# Reading a nanobody interface, substitution by substitution

The surface this nanobody covers combines largely hydrophobic strands, loops rich in polar and acidic side chains, and the edge of a helix. It belongs to a Glyoxalase/Bleomycin resistance-like N-terminal domain-containing protein from Pseudomonadota.

Target sequence: MTRMIFVNMPVTDLGASMAFYQALGFENNPTFTDETAACMVWSETISVMLLTHDKWRTFTSRPIPPATPVR

Starting nanobody: QVQLQESGGGLVQAGGSLRLSCAASGRTFSIIAMGWFRQAPGKEREFVAAILWPNGSTYDADSVKGRFAISRDNAKNTVYLQMNSLKPEDTAVYYCAALTRMSAKAGAEQFDYWGQGTQVTVSS

Here is the predicted structure of the unmutated complex.
């Protein structure tokens, strides 16, 4: 069974961070991208979710902020 | 393999509400997202809403934003689509879909598993 790495990262400037990850070779998944979050894909098993600070706060106000990136 | 079973479709008056359910079974630990698509007669299958498993984030098509809401119940491996303020234009077969591998593809082609569909008909 192939393991999945899915990392949530708060960012200050979503557009700039998207451009940075695109320059590194990540590709954007538009289905899971909006004005608050961008899904950046390295491979089928490695992805980074870039989150605005407001979006990140909705996860950290949950009872499991360090465990939220994993099911 | 993942199996998906939709329920909750039917006939409803314009302005009304329906709640669709999709139960997942099989290798559900491999699911990284689930969502809803719809297809009206003579049209292509259109994205409605999705939810990511790892962080619970939800995404809605502009055509349904503010009216439809996707949610999940981890205890049952089930996603729901709450459909409010229904319009005749919402009439379609609604399909549940699951994604088990992330990609940079858009739309329906990134989803690996599909349900049979449930008819929603909104009368004026």
């Amino acid at each position: 069974m192939t393991r999945m790495i899915f990392v949530n990262m708060p960012v200050t400037d979503l557009g700039a961070s998207m451009a940075f990850y695109q320059a590194l070779g990540f590709e954007n998944n538009p289905t899971f991208t909006d004005e608050t979050a961008a899904c950046m894909v390295w491979s089928e098993t490695i992805s980074v979710m870039l989150l605005t600070h407001d979006k990140w706060r909705t996860f950290t106000s949950r009872p499991i902020p360090p465990a939220t990136p994993v099911r | 393999q993942v199996q998906l079973q939709e329920s909750g479709g039917g006939l409803v008056q314009a302005g009304g509400s329906l709640r669709l359910s999709c139960a997942a079974s099989g290798r559900t630990f491999s699911i990284i997202a689930m969502g809803w698509f719809r297809q009206a007669p003579g049209k292509e299958r259109e994205f409605v809403a999705a939810i990511l498993w790892p962080n619970g984030s939800t995404y809605d098509a502009d055509s349904v934003k503010g009216r439809f809401a996707i949610s999940r119940d981890n205890a049952k491996n089930t996603v729901y689509l709450q459909m409010n303020s229904l319009k005749p234009e919402d009439t379609a077969v609604y399909y549940c879909a699951a994604l088990t591998r992330m990609s940079a593809k858009a739309g329906a082609e990134q989803f690996d598993y599909w349900g049979q569909g449930t008819q929603v008909t909104v009368s004026s």

All structures here are modelled, so every effect on binding is a prediction, not a measurement. Numbering runs sequentially along each chain, and residues belong to the nanobody unless marked as the target's. Each variant is compared with its parent, the best design so far, and is carried forward only if it ranks higher.

## Aspartate in place of Thr28, tryptophan in place of Pro54

Thr28 in CDR1 has no lasting contact, while Pro54 in CDR2 rests against target Phe6. What do an acid and a large ring do here?

The ranking hardly moves. Asp28 stays free, while Trp54 keeps target Phe6, reaches target Met49 and hydrogen-bonds to target Asn8. Added contacts need not raise computed binding.

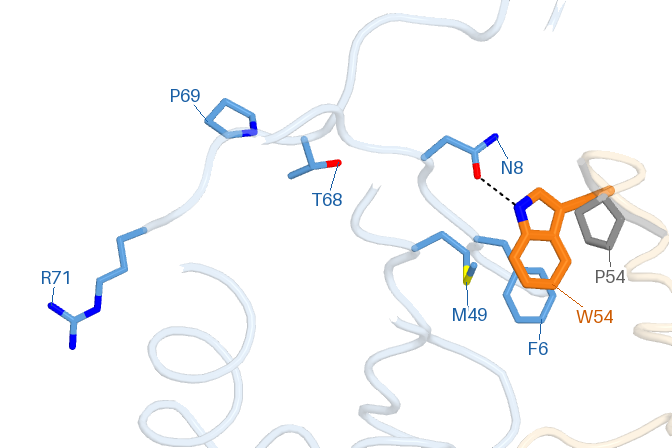
Tryptophan (orange) in place of Pro54 (gray), with target residues including Phe6, Asn8 and Met49 in blue. Throughout, dashed lines are the polar contacts of just the one model drawn; the text counts only contacts that most of the models share.

## Leucine in place of Gly107

Gly107 in CDR3 only grazes target Thr31. How does a leucine fare there?

Computed binding goes down, and the model cannot place the nanobody reliably. The loop may need glycine's small size or backbone freedom.

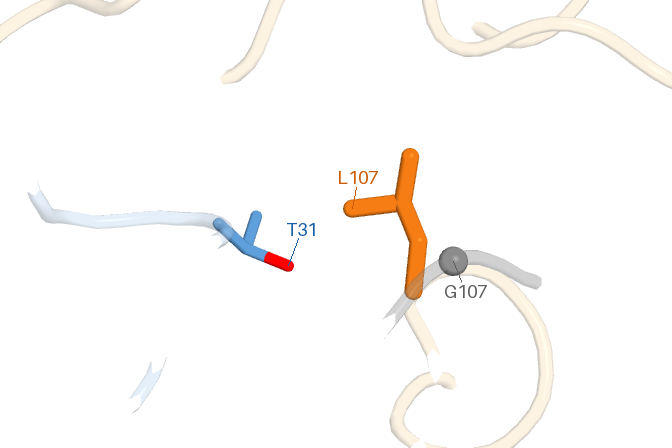
Leucine in place of Gly107, beside target Thr31.

## Aspartate in place of Asn55, isoleucine in place of Tyr59

In CDR2, Asn55 hydrogen-bonds to target Asn8 and touches target Phe59, while Tyr59 lies against target Phe32 and Thr33. What happens when both change?

This variant ranks far lower, with no dependable binding pose. Aspartate removes a hydrogen-bond donor and adds charge, and isoleucine offers the target's loop no polar group. Either could be responsible.

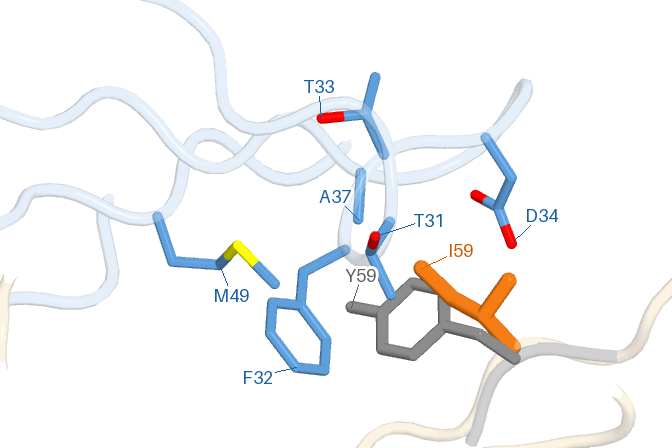
Isoleucine in place of Tyr59, overlaid on the parent's pose near target Thr31, Phe32 and Thr33.

## Proline in place of Arg101, histidine in place of Gly107

Arg101 forms a salt bridge with target Glu44, and Gly107 sits by target Thr31. How does CDR3 respond to proline and histidine?

Computed binding falls sharply, and the pose becomes uncertain. Proline removes the charge and constrains the backbone, while histidine may crowd the loop, but their effects cannot be separated.

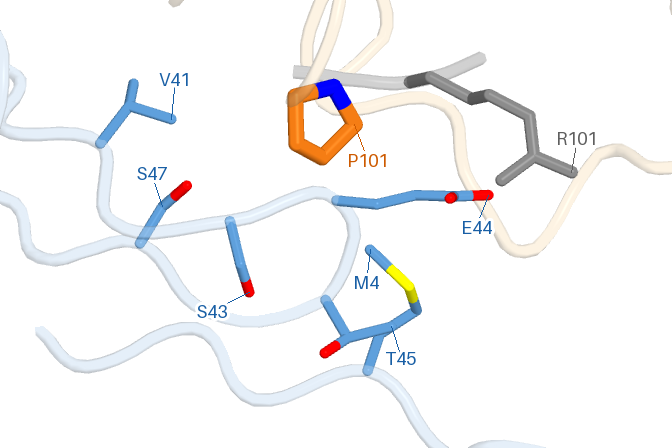
Proline in place of Arg101, near target Ser43 and Glu44.

## Asparagine in place of Ser103, glutamate in place of Gln110

In CDR3, Ser103 makes a backbone hydrogen bond with target Asn29, and Gln110 hydrogen-bonds to target Asn29 and Thr31. Do these polar swaps matter?

The variant ranks higher and becomes the parent. The hydrogen bonds persist, Glu110 also packs against target Thr31, and Met102 gains target Glu44, though Ala106 leaves target Pro30. A carboxylate may accept those bonds more strongly, but neither substitution is tested alone.

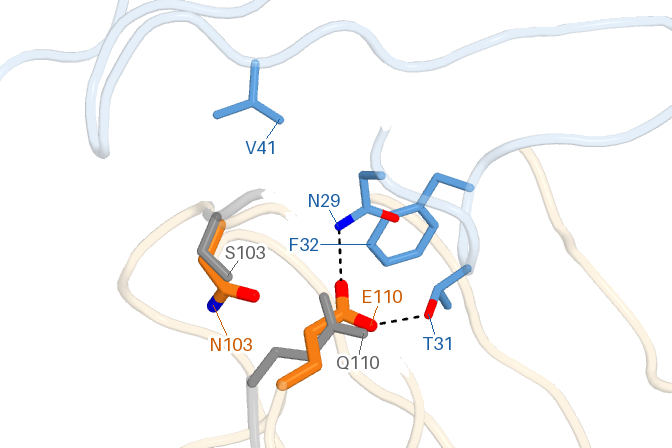
Asparagine in place of Ser103 and glutamate in place of Gln110, with target Asn29 and Thr31.

## Arginine in place of Pro54

Pro54 still leans on target Phe6. What does a long, charged side chain do there?

It ranks far lower, and no convincing complex emerges. Since tryptophan fits, size alone is an unlikely cause. Burying charge against a hydrophobic strand is more plausible.

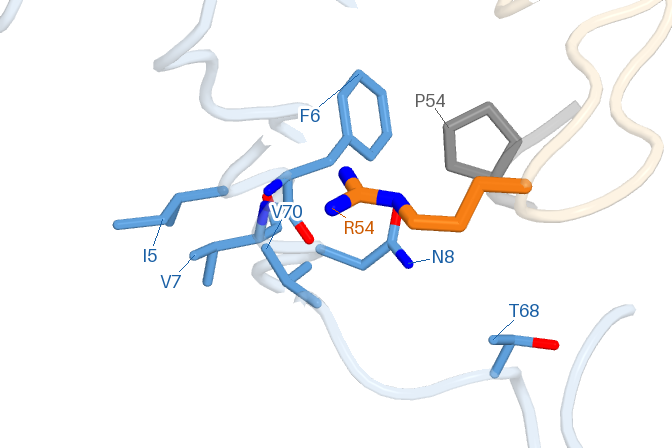
Arginine in place of Pro54, overlaid on the parent's pose near target Phe6 and Asn8.

## Leucine in place of Tyr59, isoleucine in place of Met102

Tyr59 now touches target Phe32 and Asp34, and Met102 nestles among target Met4, Cys39, Val41 and Glu44. How do branched hydrophobic side chains compare?

Computed binding drops steeply, leaving the pose unresolved. Isoleucine may fit poorly where flexible methionine lies, though Leu59 could also be the cause.

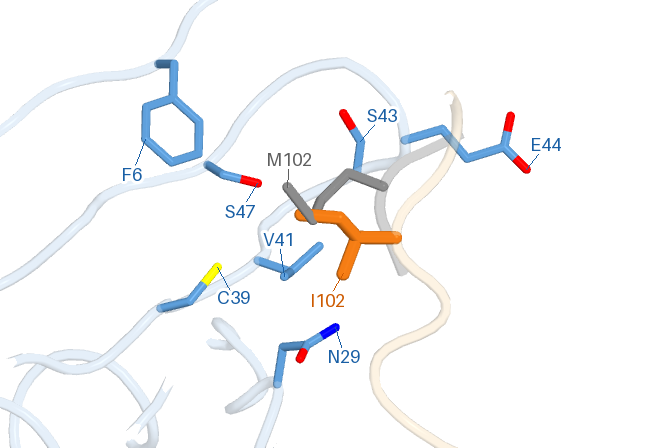
Isoleucine in place of Met102, near target Cys39, Val41 and Glu44.

## Tyrosine in place of Leu52, histidine in place of Arg101

Leu52 in CDR2 meets target Phe6 and Phe32, and Arg101 lies along target Glu44. What follows from putting a ring at each?

The pair ranks far below the parent, with no trustworthy placement. Tyrosine may crowd the target's rings, or the shorter, mostly neutral histidine may partner its glutamate poorly.

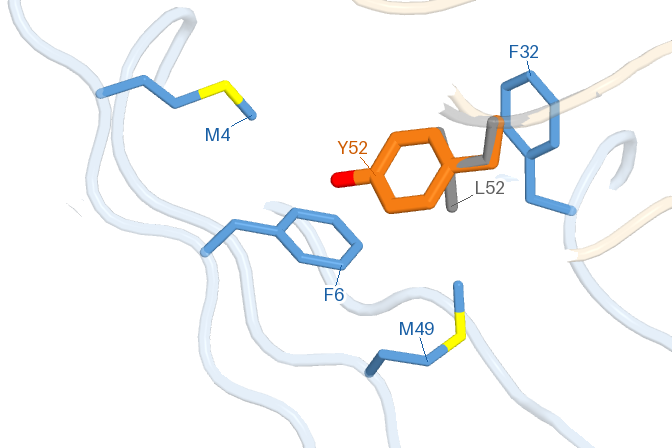
Tyrosine in place of Leu52, overlaid on the parent's pose near target Phe6, Phe32 and Met49.

## Phenylalanine in place of Ser57

Ser57 in CDR2 just brushes Lys55 and Phe59 of the target's helix. What does a bulky ring change?

Computed binding goes up, making this the parent. Phe57 packs against target Met49, Leu51, Lys55 and Phe59, although Ala50 loses target Phe32 and Tyr59 loses target Asp34. The ring probably covers hydrophobic surface that serine leaves open.

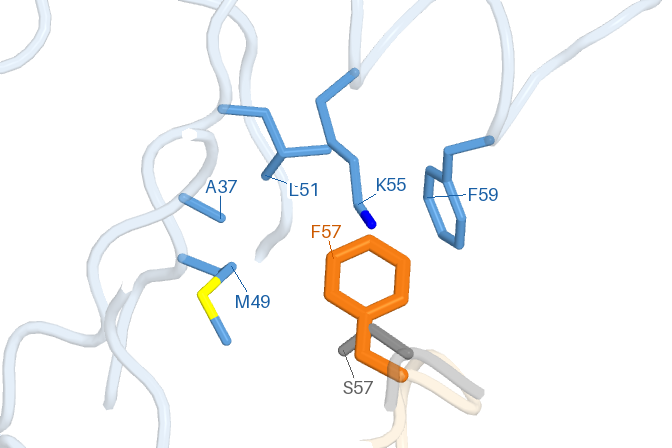
Phenylalanine in place of Ser57, with target Met49, Leu51, Lys55 and Phe59.

## Aspartate in place of Phe29

Phe29 in CDR1 touches target Met1. Does trading its ring for an acid register?

The rank is essentially unchanged. Asp29 still touches target Met1, suggesting that this chain end is undemanding.

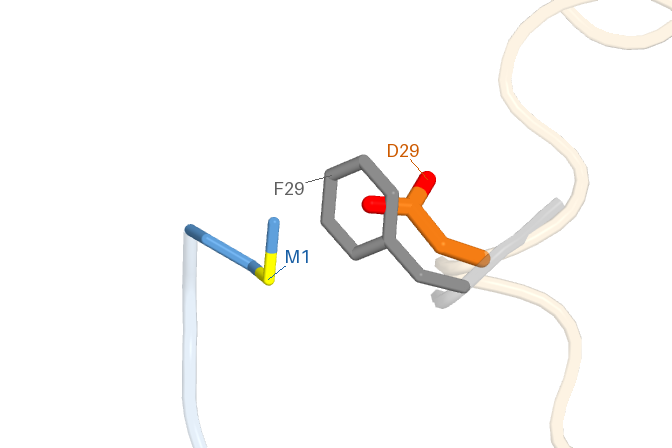
Aspartate in place of Phe29, beside target Met1.

## Valine in place of Pro54

Valine is close to proline in size. How does it serve against target Phe6?

The variant ranks lower. Val54 keeps that contact, but Asn55 loses its hydrogen bond to target Asn8, and Arg101 its salt bridge to target Glu44. Valine may shift the loop without supplying a hydrogen bond of its own, as tryptophan does.

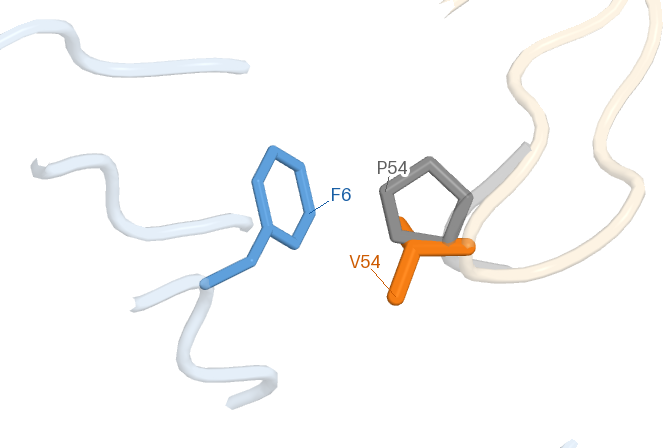
Valine in place of Pro54, beside target Phe6.

## Asparagine in place of Tyr59

In this parent, Tyr59 rests on target Phe32. What if a small amide replaces the ring?

Computed binding rises, and the substitution is kept. Asn59 hydrogen-bonds to the backbone of target Thr31. Ala50 and Phe57 gain target Phe32 as Leu99 loses it, and Phe57 trades target Leu51 for target Asp34. A short polar residue may let the target's loop settle closer.

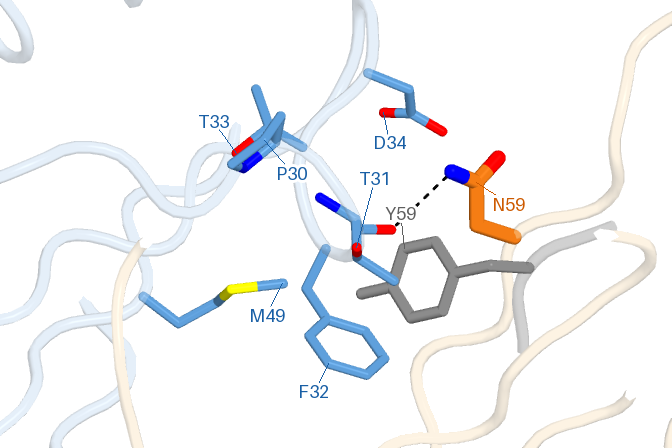
Asparagine in place of Tyr59, near target Thr31, Phe32 and Asp34.

## Tyrosine in place of Ala50

Ala50 in CDR2 touches target Phe32. What comes of a much larger side chain?

The design ranks far lower. Tyr50 contacts target Thr31 and Phe32 and bonds to the former's backbone, but Asn59 and framework Phe47 both lose their hold on that threonine. The ring seems to displace interactions worth more than its own.

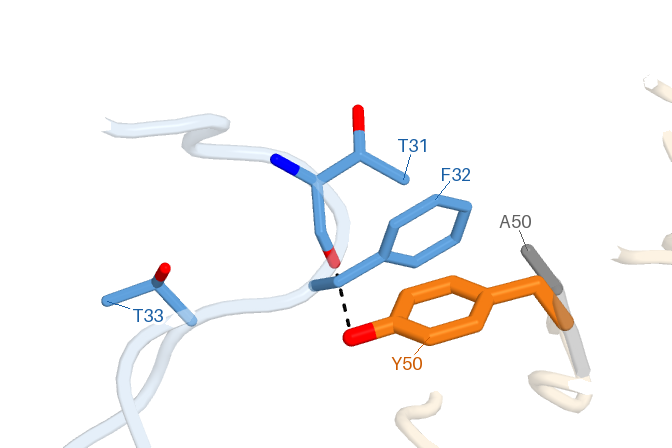
Tyrosine in place of Ala50, with target Thr31, Phe32 and Thr33.

## Aspartate in place of Phe29, revisited

With CDR2 altered, Phe29 still meets target Met1. Does aspartate behave differently now?

Computed binding again holds level. Asp29 scarcely reaches target Met1, so this contact probably contributes little.

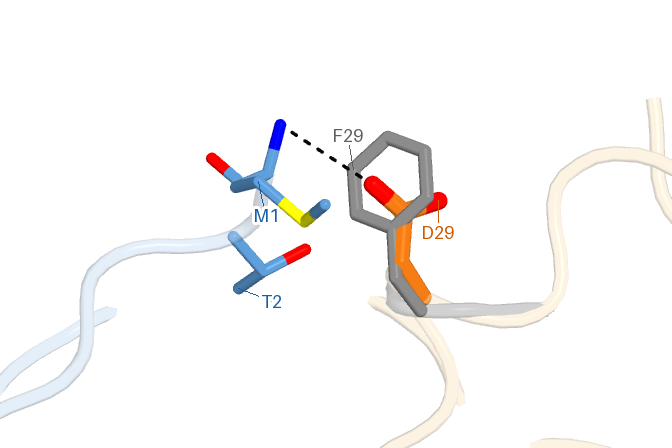
Aspartate in place of Phe29, near target Met1 and Thr2.

## Serine in place of Ala104

Ala104 in CDR3 sits against target Glu27. What is an added hydroxyl worth?

The variant ranks about even with its parent. Ser104 keeps the contact and hydrogen-bonds to the glutamate, perhaps only replacing bonds to water.

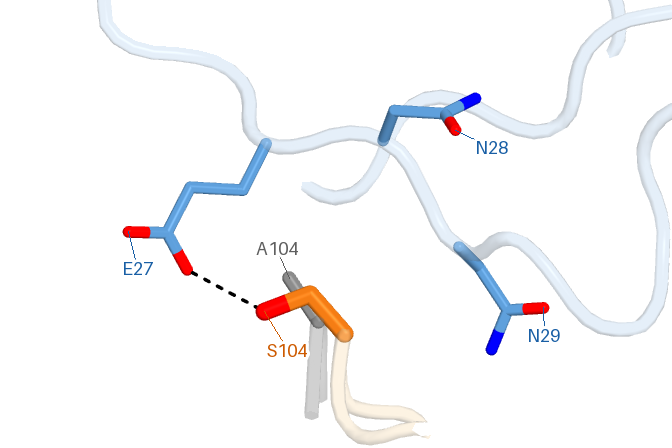
Serine in place of Ala104, near target Glu27, Asn28 and Asn29.

## Threonine in place of Asn59

Asn59 bonds to the backbone of target Thr31. How does a hydroxyl compare with its amide?

The two rank alike, so asparagine stays. Thr59 makes the same bond and touches target Thr31 and Phe32, suggesting that either short donor serves.

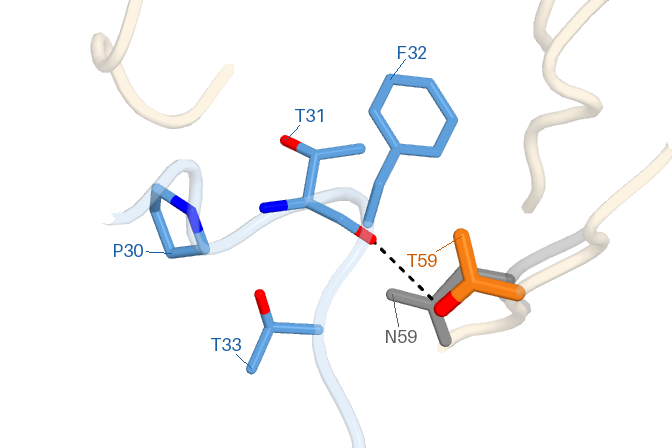
Threonine in place of Asn59, with target Thr31 and Phe32.

## Valine in place of Ile32

Ile32 in CDR1 lies against target Met4. Does one carbon fewer matter?

Computed binding stays about the same. Val32 keeps target Met4, which Pro54 now also touches, while Met102 loses target Cys39. The smaller side chain appears sufficient.

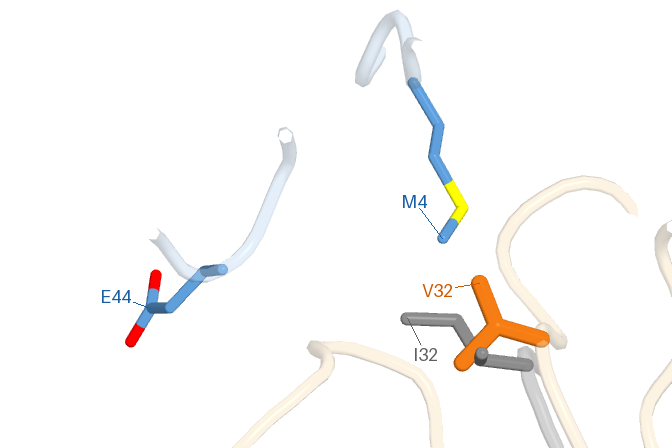
Valine in place of Ile32, near target Met4 and Glu44.

## The resulting design

The best design carries phenylalanine in place of Ser57, asparagine in place of both Tyr59 and Ser103, and glutamate in place of Gln110. It ranks far higher than the start, and its interface is predicted with moderate confidence.

Final sequence: QVQLQESGGGLVQAGGSLRLSCAASGRTFSIIAMGWFRQAPGKEREFVAAILWPNGFTNDADSVKGRFAISRDNAKNTVYLQMNSLKPEDTAVYYCAALTRMNAKAGAEEFDYWGQGTQVTVSS

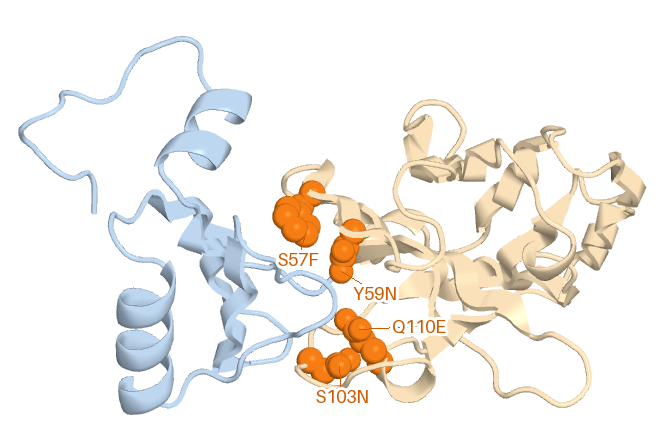
The final complex, with the target pale blue, the nanobody pale orange and the substituted side chains as orange spheres.

So what does this target want? In CDR2, the predictions favor hydrophobic cover for target Phe6, Phe32 and Met49, supplied by Leu52, Pro54 and an aromatic ring at 57. Alongside these, they favor a small residue at 50, a short hydrogen-bond donor at 59, and a preserved bond to target Asn8.

In CDR3, the favored models keep Met102 against target Cys39 and Val41, Arg101 beside target Glu44, and Asn103 and Glu110 bonded to the target's loop around Asn29, though all this evidence comes from paired substitutions. Positions 29, 32 and 104 tolerate the changes tried.

The predictions disfavor arginine or valine at 54, tyrosine at 50 and leucine at 107. Added bulk improves computed binding at 57, where there seems to be room, and is best avoided where it displaces a neighbor's contacts.